The starting design is a 66-residue minibinder modelled against a RidA family protein from Pseudonocardia.

Target sequence: MSRFERTVGQSPILPGTVSANGLVFTSGLIAPAAFAAITSGAVVPASRQIVDTVATLRATLAAAGVGVEDVVKVNAYLSSADLTADWNDAFLGVWPGGGPARTTLVVGFTSPAVHFELEAVAATP

Starting binder sequence: MKLKYIKINAKTAEVDIDEAESIDEALEDAEEYFGDPELVEEIENDIFHVAYYEKGDDEFTVVVYK

In silico complex, binder last:
């Protein structure tokens, strides 16, 4: 039996989740339109990327049999500090009473199309 | 082989997950689900077909896994 369980993710090298020892780890998630824009050259507004990534997180967790209520840690990566308020609003929209432990950083992404990336750790019920 | 797709309310990040026989079927079902919104833009690569919709102040995203 494999020590780890995996779900399908956003690419062949990015599983949705990897689970072990009662914990579910997502890959770094970006909005699907932003991922598509890497090769197409389309422009996807950063505010839209934040919301669509959070929605992708919900779907990714559901595929692993957990929900946002099971998340204990999030790491968010922003292309600019100007996005902090948009991310905080999205966070509070998911967890209005306070939520998982958080880390939020401004980073350089591997593509100029990407403005937001999120990863999460959930505990299985 | 059915295609997985997700229907996203862009204001709330709420999702509905479903399956369809084709991209066109997924978009038709999503359009009915959201009440015939206006298509704004489509973006795709080898993995995703993404459609953006608007209806009044509401915004929706449909992601089809190819």
């Amino acid at each position: 039996m494999s020590r780890f369980e995996r779900t399908v993710g956003q690419s062949p090298i990015l599983p949705g989740t990897v689970s072990a020892n009662g914990l579910v780890f997502t890959s770094g998630l970006i909005a699907p339109a932003a991922f598509a824009a890497i090769t197409s050259g389309a422009v996807v507004p950063a505010s839209r990327q934040i919301v669509d990534t959070v929605a992708t997180l919900r779907a990714t967790l559901a595929a692993a049999g957990v929900g946002v209520e099971d998340v204990v840690k999030v790491n968010a990566y922003l292309s600019s500090a100007d996005l902090t308020a948009d991310w905080n609003d999205a966070f509070l929209g998911v967890w209005p009473g306070g939520g998982p432990a958080r880390t939020t950083l401004v980073v350089g992404f591997t593509s100029p199309a990407v403005h937001f990336e999120l990863e999460a750790v959930a505990a299985t019920p | 082989m059915k295609l997985k797709y997700i229907k996203i309310n862009a204001k709330t990040a709420e999702v509905d997950i479903d399956e369809a026989e084709s991209i066109d079927e997924a978009l038709e079902d999503a359009e009915e689900y959201f009440g015939d919104p206006e298509l704004v833009e489509e973006i795709e690569n080898d993995i995703f077909h993404v459609a953006y919709y608007e209806k009044g102040d509401d915004e929706f995203t449909v992601v089809v896994y190819k």

The binder lays its β-sheet across a largely helical surface of the target. On one side, binder Ile6, Ile8, Ala13, Val15 and Ile17 cover the patch around target Ala55 and Ala59. On the other, binder Ile43, Asn45, Ile47, Phe48 and Val50 gather around target Pro32, Ala33, Phe35 and Ala36. Between them, binder Tyr52, Glu59 and Thr61 form a polar network with target Arg48 and Asp52.

All structures and binding effects described here are computed, not measured. Each mutant is compared with the parent sequence, meaning the best design up to that point. Target residues are always marked as such, and all others are the binder's.

## Mutant 1

Had we changed phenylalanine 48 to isoleucine, valine 50 to methionine and glutamate 59 to glutamine, would the binder hold the target more firmly?

Prediction: No, far less firmly, so the parent sequence stays.

In the parent, Phe48 rests on target Gln10, Pro32 and Phe35, Val50 meets target Pro32 and Ala33, and Glu59 forms a salt bridge with target Arg48. The mutant cannot be placed reliably. The lost ring, the longer side chain at 50 or the lost charge could each be responsible.

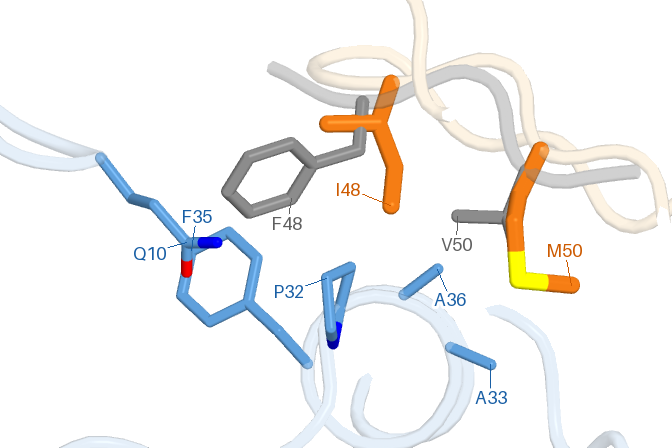
Phenylalanine 48 to isoleucine and valine 50 to methionine (old side chains gray, new orange) near target Gln10, Pro32 and Phe35 (blue). Throughout, dashed lines are the polar contacts of just the one model drawn; the discussion ignores those that don't recur across predictions.

## Mutant 2

Might changing lysine 11 to phenylalanine, phenylalanine 48 to asparagine and tyrosine 52 to histidine make binding poorer?

Prediction: Yes, much poorer binding is expected, and the mutant is dropped.

Lys11 only grazes target Val51, but Phe48 is well engaged, and Tyr52 lies against target Ala33, Val44 and Arg48 while hydrogen bonding to target Asp52. No dependable complex emerges. Shrinking both aromatic residues plausibly removes packing, though the substitutions cannot be judged separately.

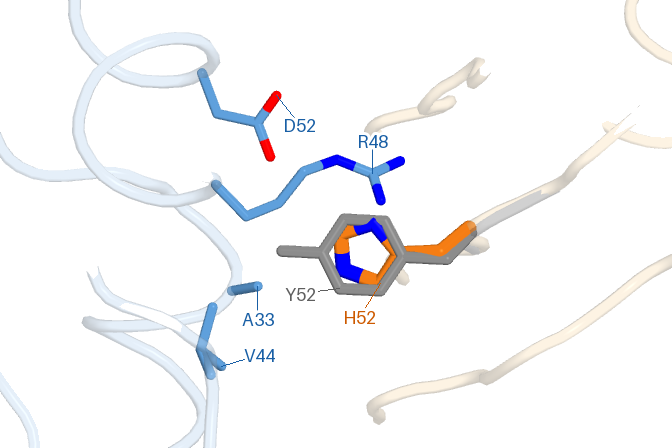
Tyrosine 52 to histidine, overlaid on the parent's pose, with target Ala33, Val44, Arg48 and Asp52.

## Mutant 3

Does changing alanine 13 to serine, tyrosine 52 to asparagine and phenylalanine 60 to asparagine enhance affinity?

Prediction: No, computed affinity is comparable, and the parent stays.

Ser13 keeps alanine's contacts and adds a hydrogen bond to the backbone of target Val51. Asn52 and Asn60 merely brush target Arg48, and Thr61 loses hold of target Asp52. The new bond may offset these losses. In this combination, at least, the Tyr52 ring is dispensable.

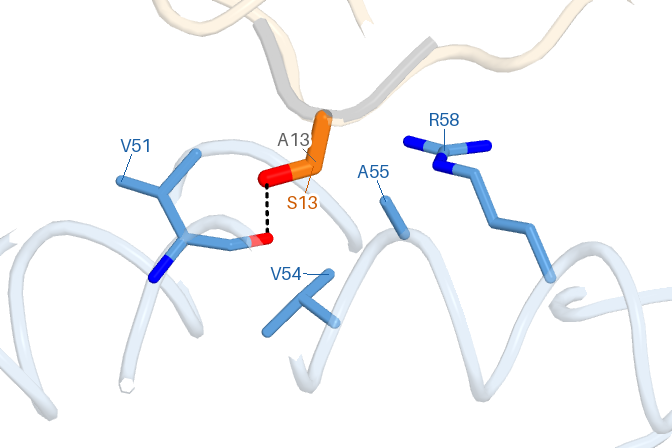
Alanine 13 to serine beside target Val51, Val54, Ala55 and Arg58.

## Mutant 4

Does phenylalanine 48 to tyrosine cost us anything in binding?

Prediction: No cost; modelled binding holds about level, though the substitution is not adopted here.

Tyrosine preserves the ring's packing on target Gln10, Pro32 and Phe35 and adds a hydrogen bond to that glutamine. Elsewhere, Ile6 slips off target Ala59 and Ala10 off target Arg48. The site appears to accept a hydroxyl without rewarding it.

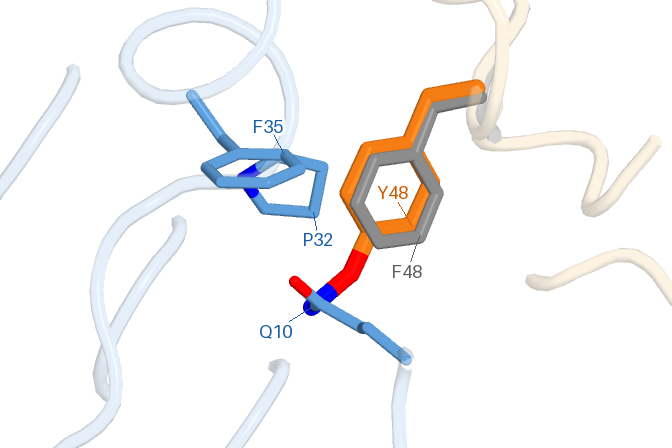
Phenylalanine 48 to tyrosine beside target Gln10, Pro32 and Phe35.

## Mutant 5

If the binder carried alanine 10 to methionine, isoleucine 43 to asparagine and phenylalanine 48 to leucine, would binding get stronger?

Prediction: No, it is expected to weaken sharply, and the parent stays.

The parent's Ala10 touches target Arg48, and Ile43 covers target Ala36 and Ala42. The mutant's placement is uncertain. Asparagine probably suits those alanines poorly, and leucine lacks a flat face for target Pro32 and Phe35. Every mutant so far without a ring at 48 fares badly, though always alongside other substitutions.

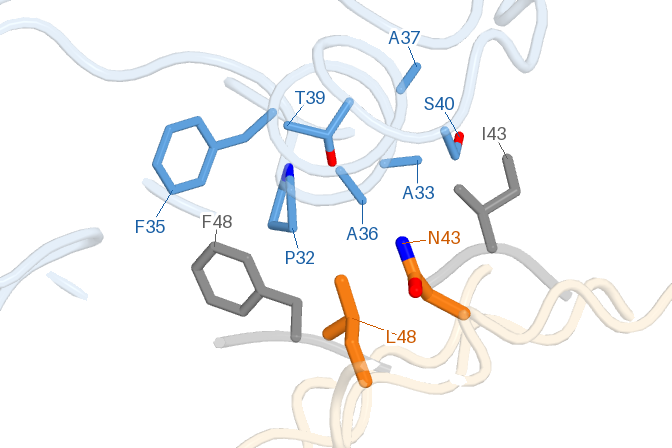
Phenylalanine 48 to leucine and isoleucine 43 to asparagine, overlaid on the parent's pose, near target Pro32, Phe35 and Ala36.

## Mutant 6

How does alanine 10 to glutamine change binding?

Prediction: It boosts computed binding, and this mutant becomes the parent sequence.

Where alanine touches target Arg48, the longer glutamine reaches from its loop to lie on target Val51 and hydrogen bond to target Asp52. Glu41 also gains a salt bridge with target Arg48, while Tyr52 gives up its bond to target Asp52. Glutamine likely fits because it offers methylenes to the valine and an amide donor to the carboxylate.

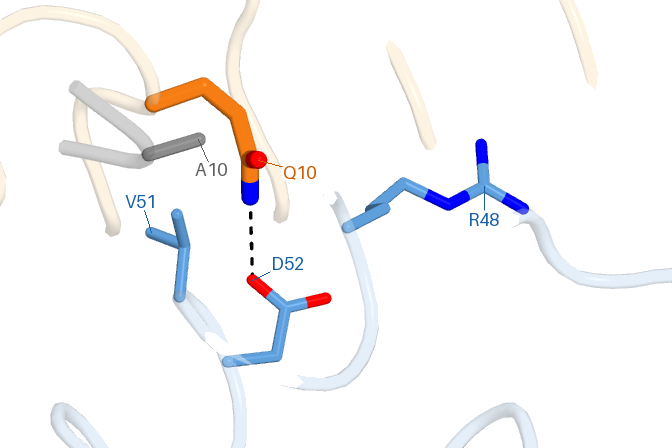
Alanine 10 to glutamine beside target Arg48, Val51 and Asp52.

## Mutant 7

Had we changed asparagine 9 to aspartate, phenylalanine 48 to tyrosine and tyrosine 65 to arginine, would the binder hold on more firmly?

Prediction: Yes, more firmly in the model, and all three substitutions carry forward.

Tyr65 only skims target Thr56 and Ala59, whereas Arg65, a long and flexible donor, hydrogen bonds to the backbone of target Gly9. Tyr48 packs as phenylalanine does, and position 9 makes no lasting contact either way. Arginine is the most visible explanation, but it is not tested alone.

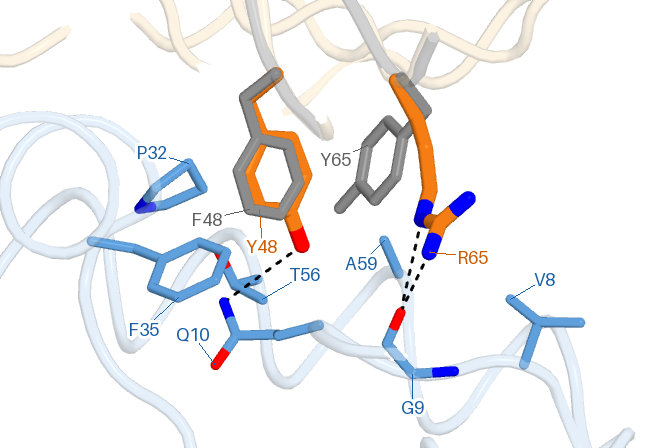
Phenylalanine 48 to tyrosine and tyrosine 65 to arginine near target Gly9, Gln10, Phe35 and Thr56.

## Mutant 8

Might the isoleucine 47 to glutamine mutant bind more poorly?

Prediction: Yes, far poorer binding is expected, so Ile47 stays.

Ile47 sits in a loop against the ring of target Phe35. With glutamine there, the binder finds no convincing position. Since this is the only substitution, the loop seems to need a hydrophobic side chain at this spot.

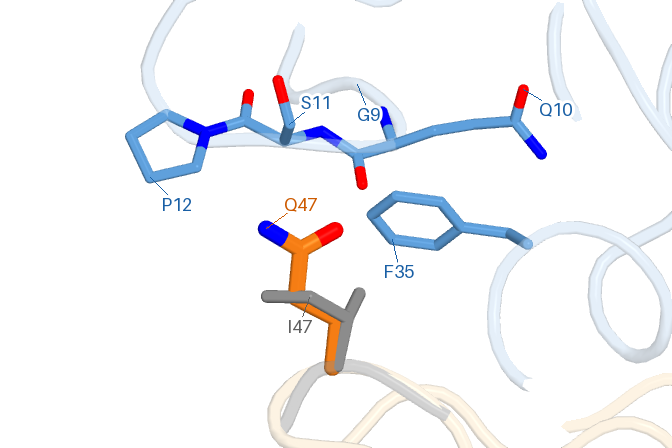
Isoleucine 47 to glutamine, overlaid on the parent's pose, near target Gln10, Pro12 and Phe35.

## Mutant 9

Does the asparagine 45 to valine mutant show enhanced affinity over the parent sequence?

Prediction: No, predicted affinity is greatly diminished, so Asn45 stays.

Asn45 nestles against target Phe35 and Ala36. Valine might seem a natural partner for them, yet it yields no trustworthy complex, and the contacts do not explain why. Perhaps the loop needs a backbone conformation that asparagine adopts readily and β-branched valine resists.

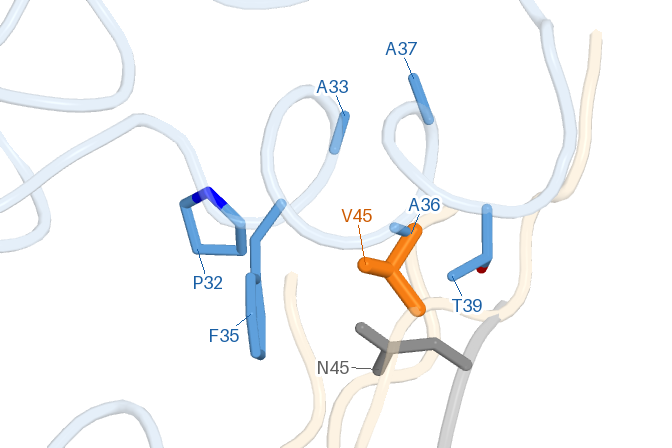
Asparagine 45 to valine, overlaid on the parent's pose, near target Phe35 and Ala36.

## Mutant 10

Does changing isoleucine 6 to valine, alanine 13 to methionine and isoleucine 43 to valine cost any binding?

Prediction: Yes, much of the modelled binding is lost, and the parent stays.

Position 6 is marginal before and after. Met13 reaches target Val51, Val54 and Ala90, where the parent's alanine hardly engages. Val43 keeps target Ala36 but trades target Ala33 and Ala37 for target Ala42. These contacts do not account for so large a loss, although methionine's bulk might strain the fit.

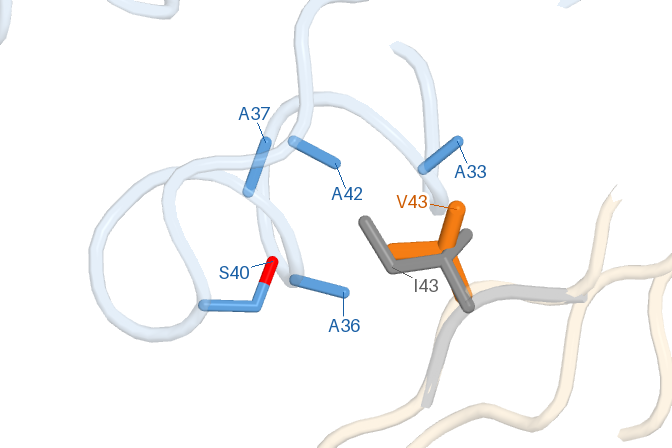
Isoleucine 43 to valine among target Ala33, Ala36, Ala37 and Ala42.

## Mutant 11

If the binder carried isoleucine 47 to methionine, tyrosine 52 to methionine and threonine 61 to valine, would binding strengthen?

Prediction: No, it is predicted to weaken greatly, and the mutant is set aside.

In the parent, Ile47 meets target Phe35, Tyr52 leans on target Ala33 and Arg48, and Thr61 hydrogen bonds to target Asp52. The mutant has no well-defined binding mode. Valine cannot make threonine's bond and both methionines reshape the packing, so several causes are possible.

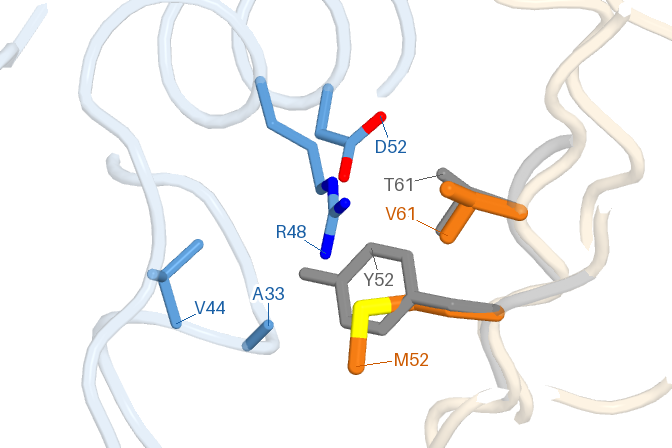
Threonine 61 to valine and tyrosine 52 to methionine, overlaid on the parent's pose, near target Ala33, Arg48 and Asp52.

## Mutant 12

Briefly, how do glutamate 41 to glutamine, glutamate 44 to glutamine and valine 63 to methionine change binding?

Prediction: They boost predicted binding, and all three enter the parent sequence.

Glu41 is only loosely engaged in the parent, but Gln41 hydrogen bonds to target Arg48 and the backbone of target Val43. Unlike a carboxylate, its amide can both donate and accept. Met63 keeps valine's contact with target Pro32 and extends to target Asp52, while position 44 remains peripheral. Tyr52 also regains its bond to target Asp52. Positions 41 and 63 look the likeliest contributors, but their shares are unknown.

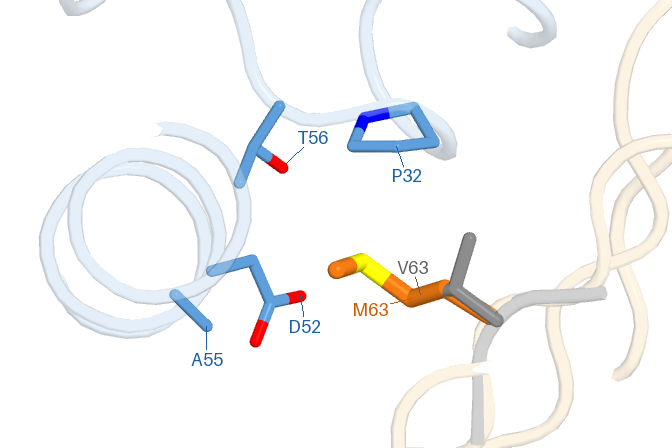
Valine 63 to methionine beside target Pro32, Asp52, Ala55 and Thr56.

## Mutant 13

Had we changed only isoleucine 43 to valine, would the grip be firmer?

Prediction: No, the computed grip is about as firm as before, and Ile43 stays.

Valine keeps target Ala36 and Ala42 and exchanges target Ala33 for target Ala37. A smaller β-branched side chain apparently serves this alanine-rich patch equally well. That suggests the loss in mutant 10 involves its other substitutions, although the parent differs.

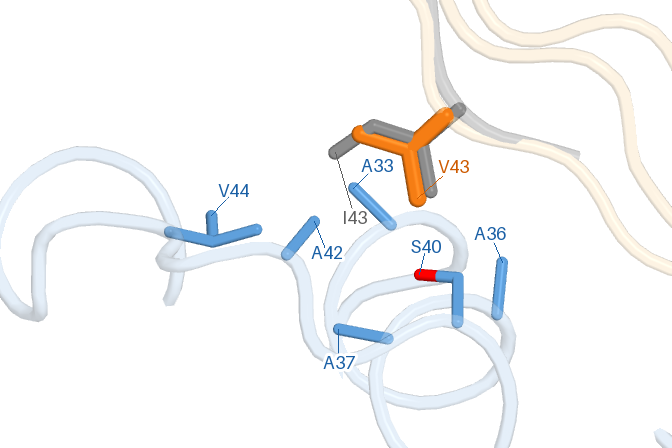
Isoleucine 43 to valine with target Ala33, Ala36, Ala37 and Ala42.

## Mutant 14

Might changing lysine 7 to isoleucine, tyrosine 33 to lysine and isoleucine 47 to glutamine give poorer binding?

Prediction: Yes, much poorer binding is expected, and none is kept.

Positions 7 and 33 stay clear of the target. Gln47 still lies against target Phe35, while binder Gln10 loses its packing on target Arg48. Given mutant 8, position 47 is the main suspect: an amide can touch the ring without supplying isoleucine's hydrophobic surface.

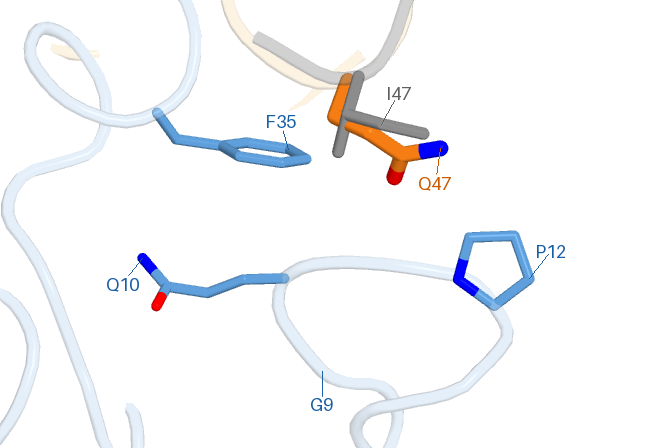
Isoleucine 47 to glutamine near target Gly9, Gln10, Pro12 and Phe35.

## Mutant 15

Does the threonine 61 to valine mutant show enhanced affinity?

Prediction: No, modelled affinity is severely diminished, so Thr61 stays.

Thr61 both touches and hydrogen bonds to target Asp52. Valine has nearly the same shape, with a methyl replacing the hydroxyl, yet the complex can no longer be modelled with confidence. The likely penalty is a nonpolar group pressed against a carboxylate that needs a donor.

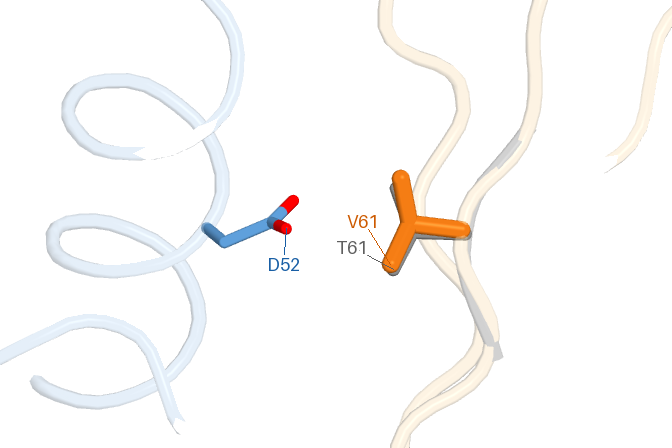
Threonine 61 to valine, overlaid on the parent's pose, beside target Asp52.

## Mutant 16

Is there a binding cost to changing isoleucine 6 to methionine, lysine 7 to isoleucine and isoleucine 47 to glutamine?

Prediction: Yes, a large loss is computed, and the parent stays.

Ile6 sits on target Ala55 and Ala59, which Met6 only grazes, and position 7 remains out of contact. Gln47 leaves target Phe35 to bond with the backbone of target Gln10. Ile17 and Asn45 lose packing too, so the new polar contact seems a poor trade for loosening both flanks.

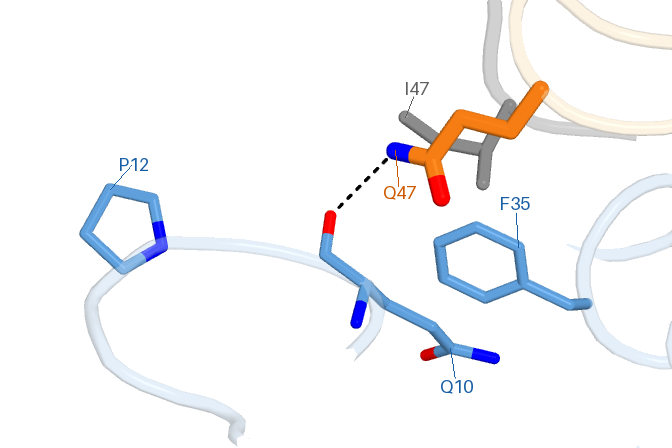
Isoleucine 47 to glutamine with target Gln10, Pro12 and Phe35.

## Mutant 17

If the current parent carried isoleucine 47 to glutamine alone, would binding get stronger?

Prediction: No, it is expected to weaken steeply, and Ile47 is retained.

As in mutant 8, replacing the isoleucine that meets target Phe35 leaves the binder without a reliable placement. This substitution alone could therefore explain mutants 14 and 16.

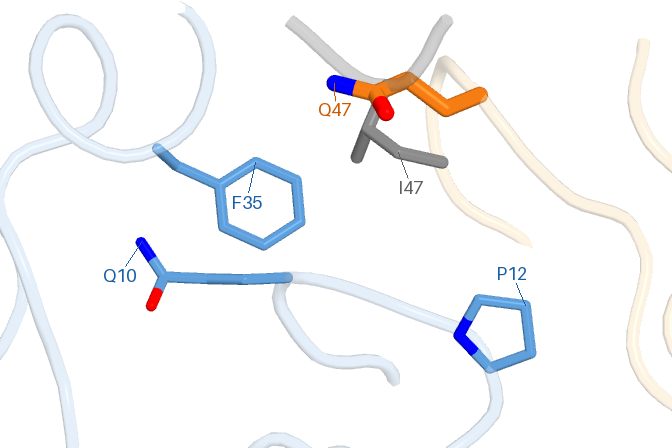
Isoleucine 47 to glutamine beside target Gln10, Pro12 and Phe35.

## Mutant 18

In short, how do lysine 4 to arginine, valine 40 to leucine and isoleucine 43 to leucine change binding?

Prediction: They erode computed binding badly, and the parent stays.

Arg4 and Leu40 make only glancing contact. Leu43 keeps target Ala33 and Ala42 but loses target Ala36, and nearby Gln41 loses its bond to target Arg48, although Glu59 gains a salt bridge there. Removing β-branched residues at 40 and 43 may unsettle their strand, but no single cause is isolated.

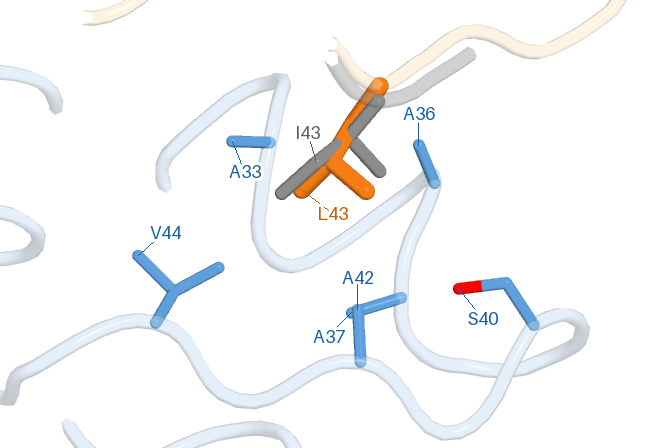
Isoleucine 43 to leucine among target Ala33, Ala36, Ala37 and Ala42.

## Mutant 19

Had we changed glutamine 44 to threonine, tyrosine 48 to isoleucine and tyrosine 52 to asparagine, would the binder hold more firmly?

Prediction: No, far less firmly in the model, and the parent stays.

Gln44 scarcely reaches the target, but Tyr48 covers target Gln10, Pro32 and Phe35, and Tyr52 bonds to target Asp52. The mutant's position is unresolved. Because mutant 3 tolerates Asn52, albeit in another background, suspicion falls mainly on the missing ring at 48.

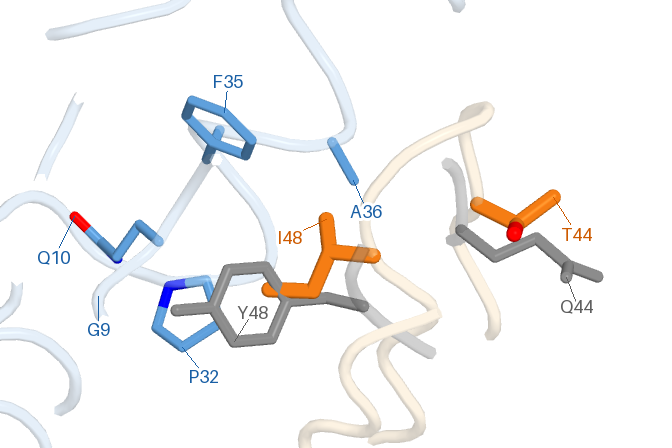
Tyrosine 48 to isoleucine and glutamine 44 to threonine near target Gln10, Pro32, Phe35 and Ala36.

## What the target wants

The best design overall is mutant 12, which has a confidently modelled interface and is predicted to bind far better than the start. It carries Asp9, Gln10, Gln41, Gln44, Tyr48, Met63 and Arg65.

Final binder sequence: MKLKYIKIDQKTAEVDIDEAESIDEALEDAEEYFGDPELVQEIQNDIYHVAYYEKGDDEFTVMVRK

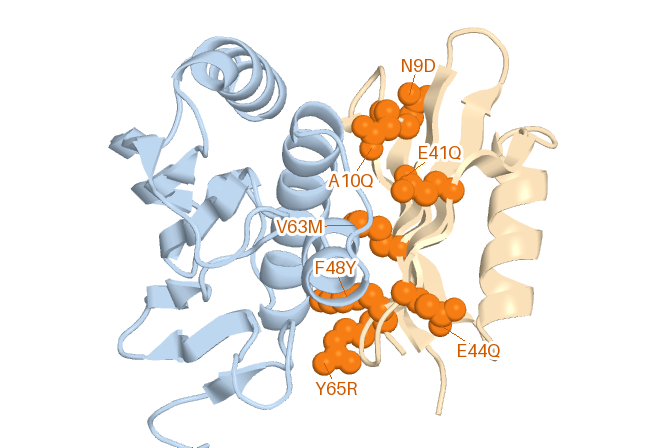
The final complex, with the target pale blue, the binder pale orange and side chains that differ from the start as orange spheres.

The predictions favor a polar center between hydrophobic flanks. In the center, Thr61 and binder Gln10 supply hydrogen bonds to target Asp52, and single substitutions support both. Gln41 beside target Arg48, Met63 on target Pro32 and Arg65 at the backbone of target Gly9 are favored too, but only as parts of combinations.

Around target Pro32, Phe35 and Ala36, the predictions favor isoleucine at 47, asparagine at 45, phenylalanine or tyrosine at 48, and isoleucine or valine at 43. On the other flank, Ile6, Ile8, Val15 and Ile17 provide branched hydrocarbon cover for target Ala55 and Ala59.

The clearest things to avoid are glutamine at 47 and valine at 45 or 61, each predicted to be very costly alone. Losing the ring at 48 accompanies a large predicted loss in every combination tried.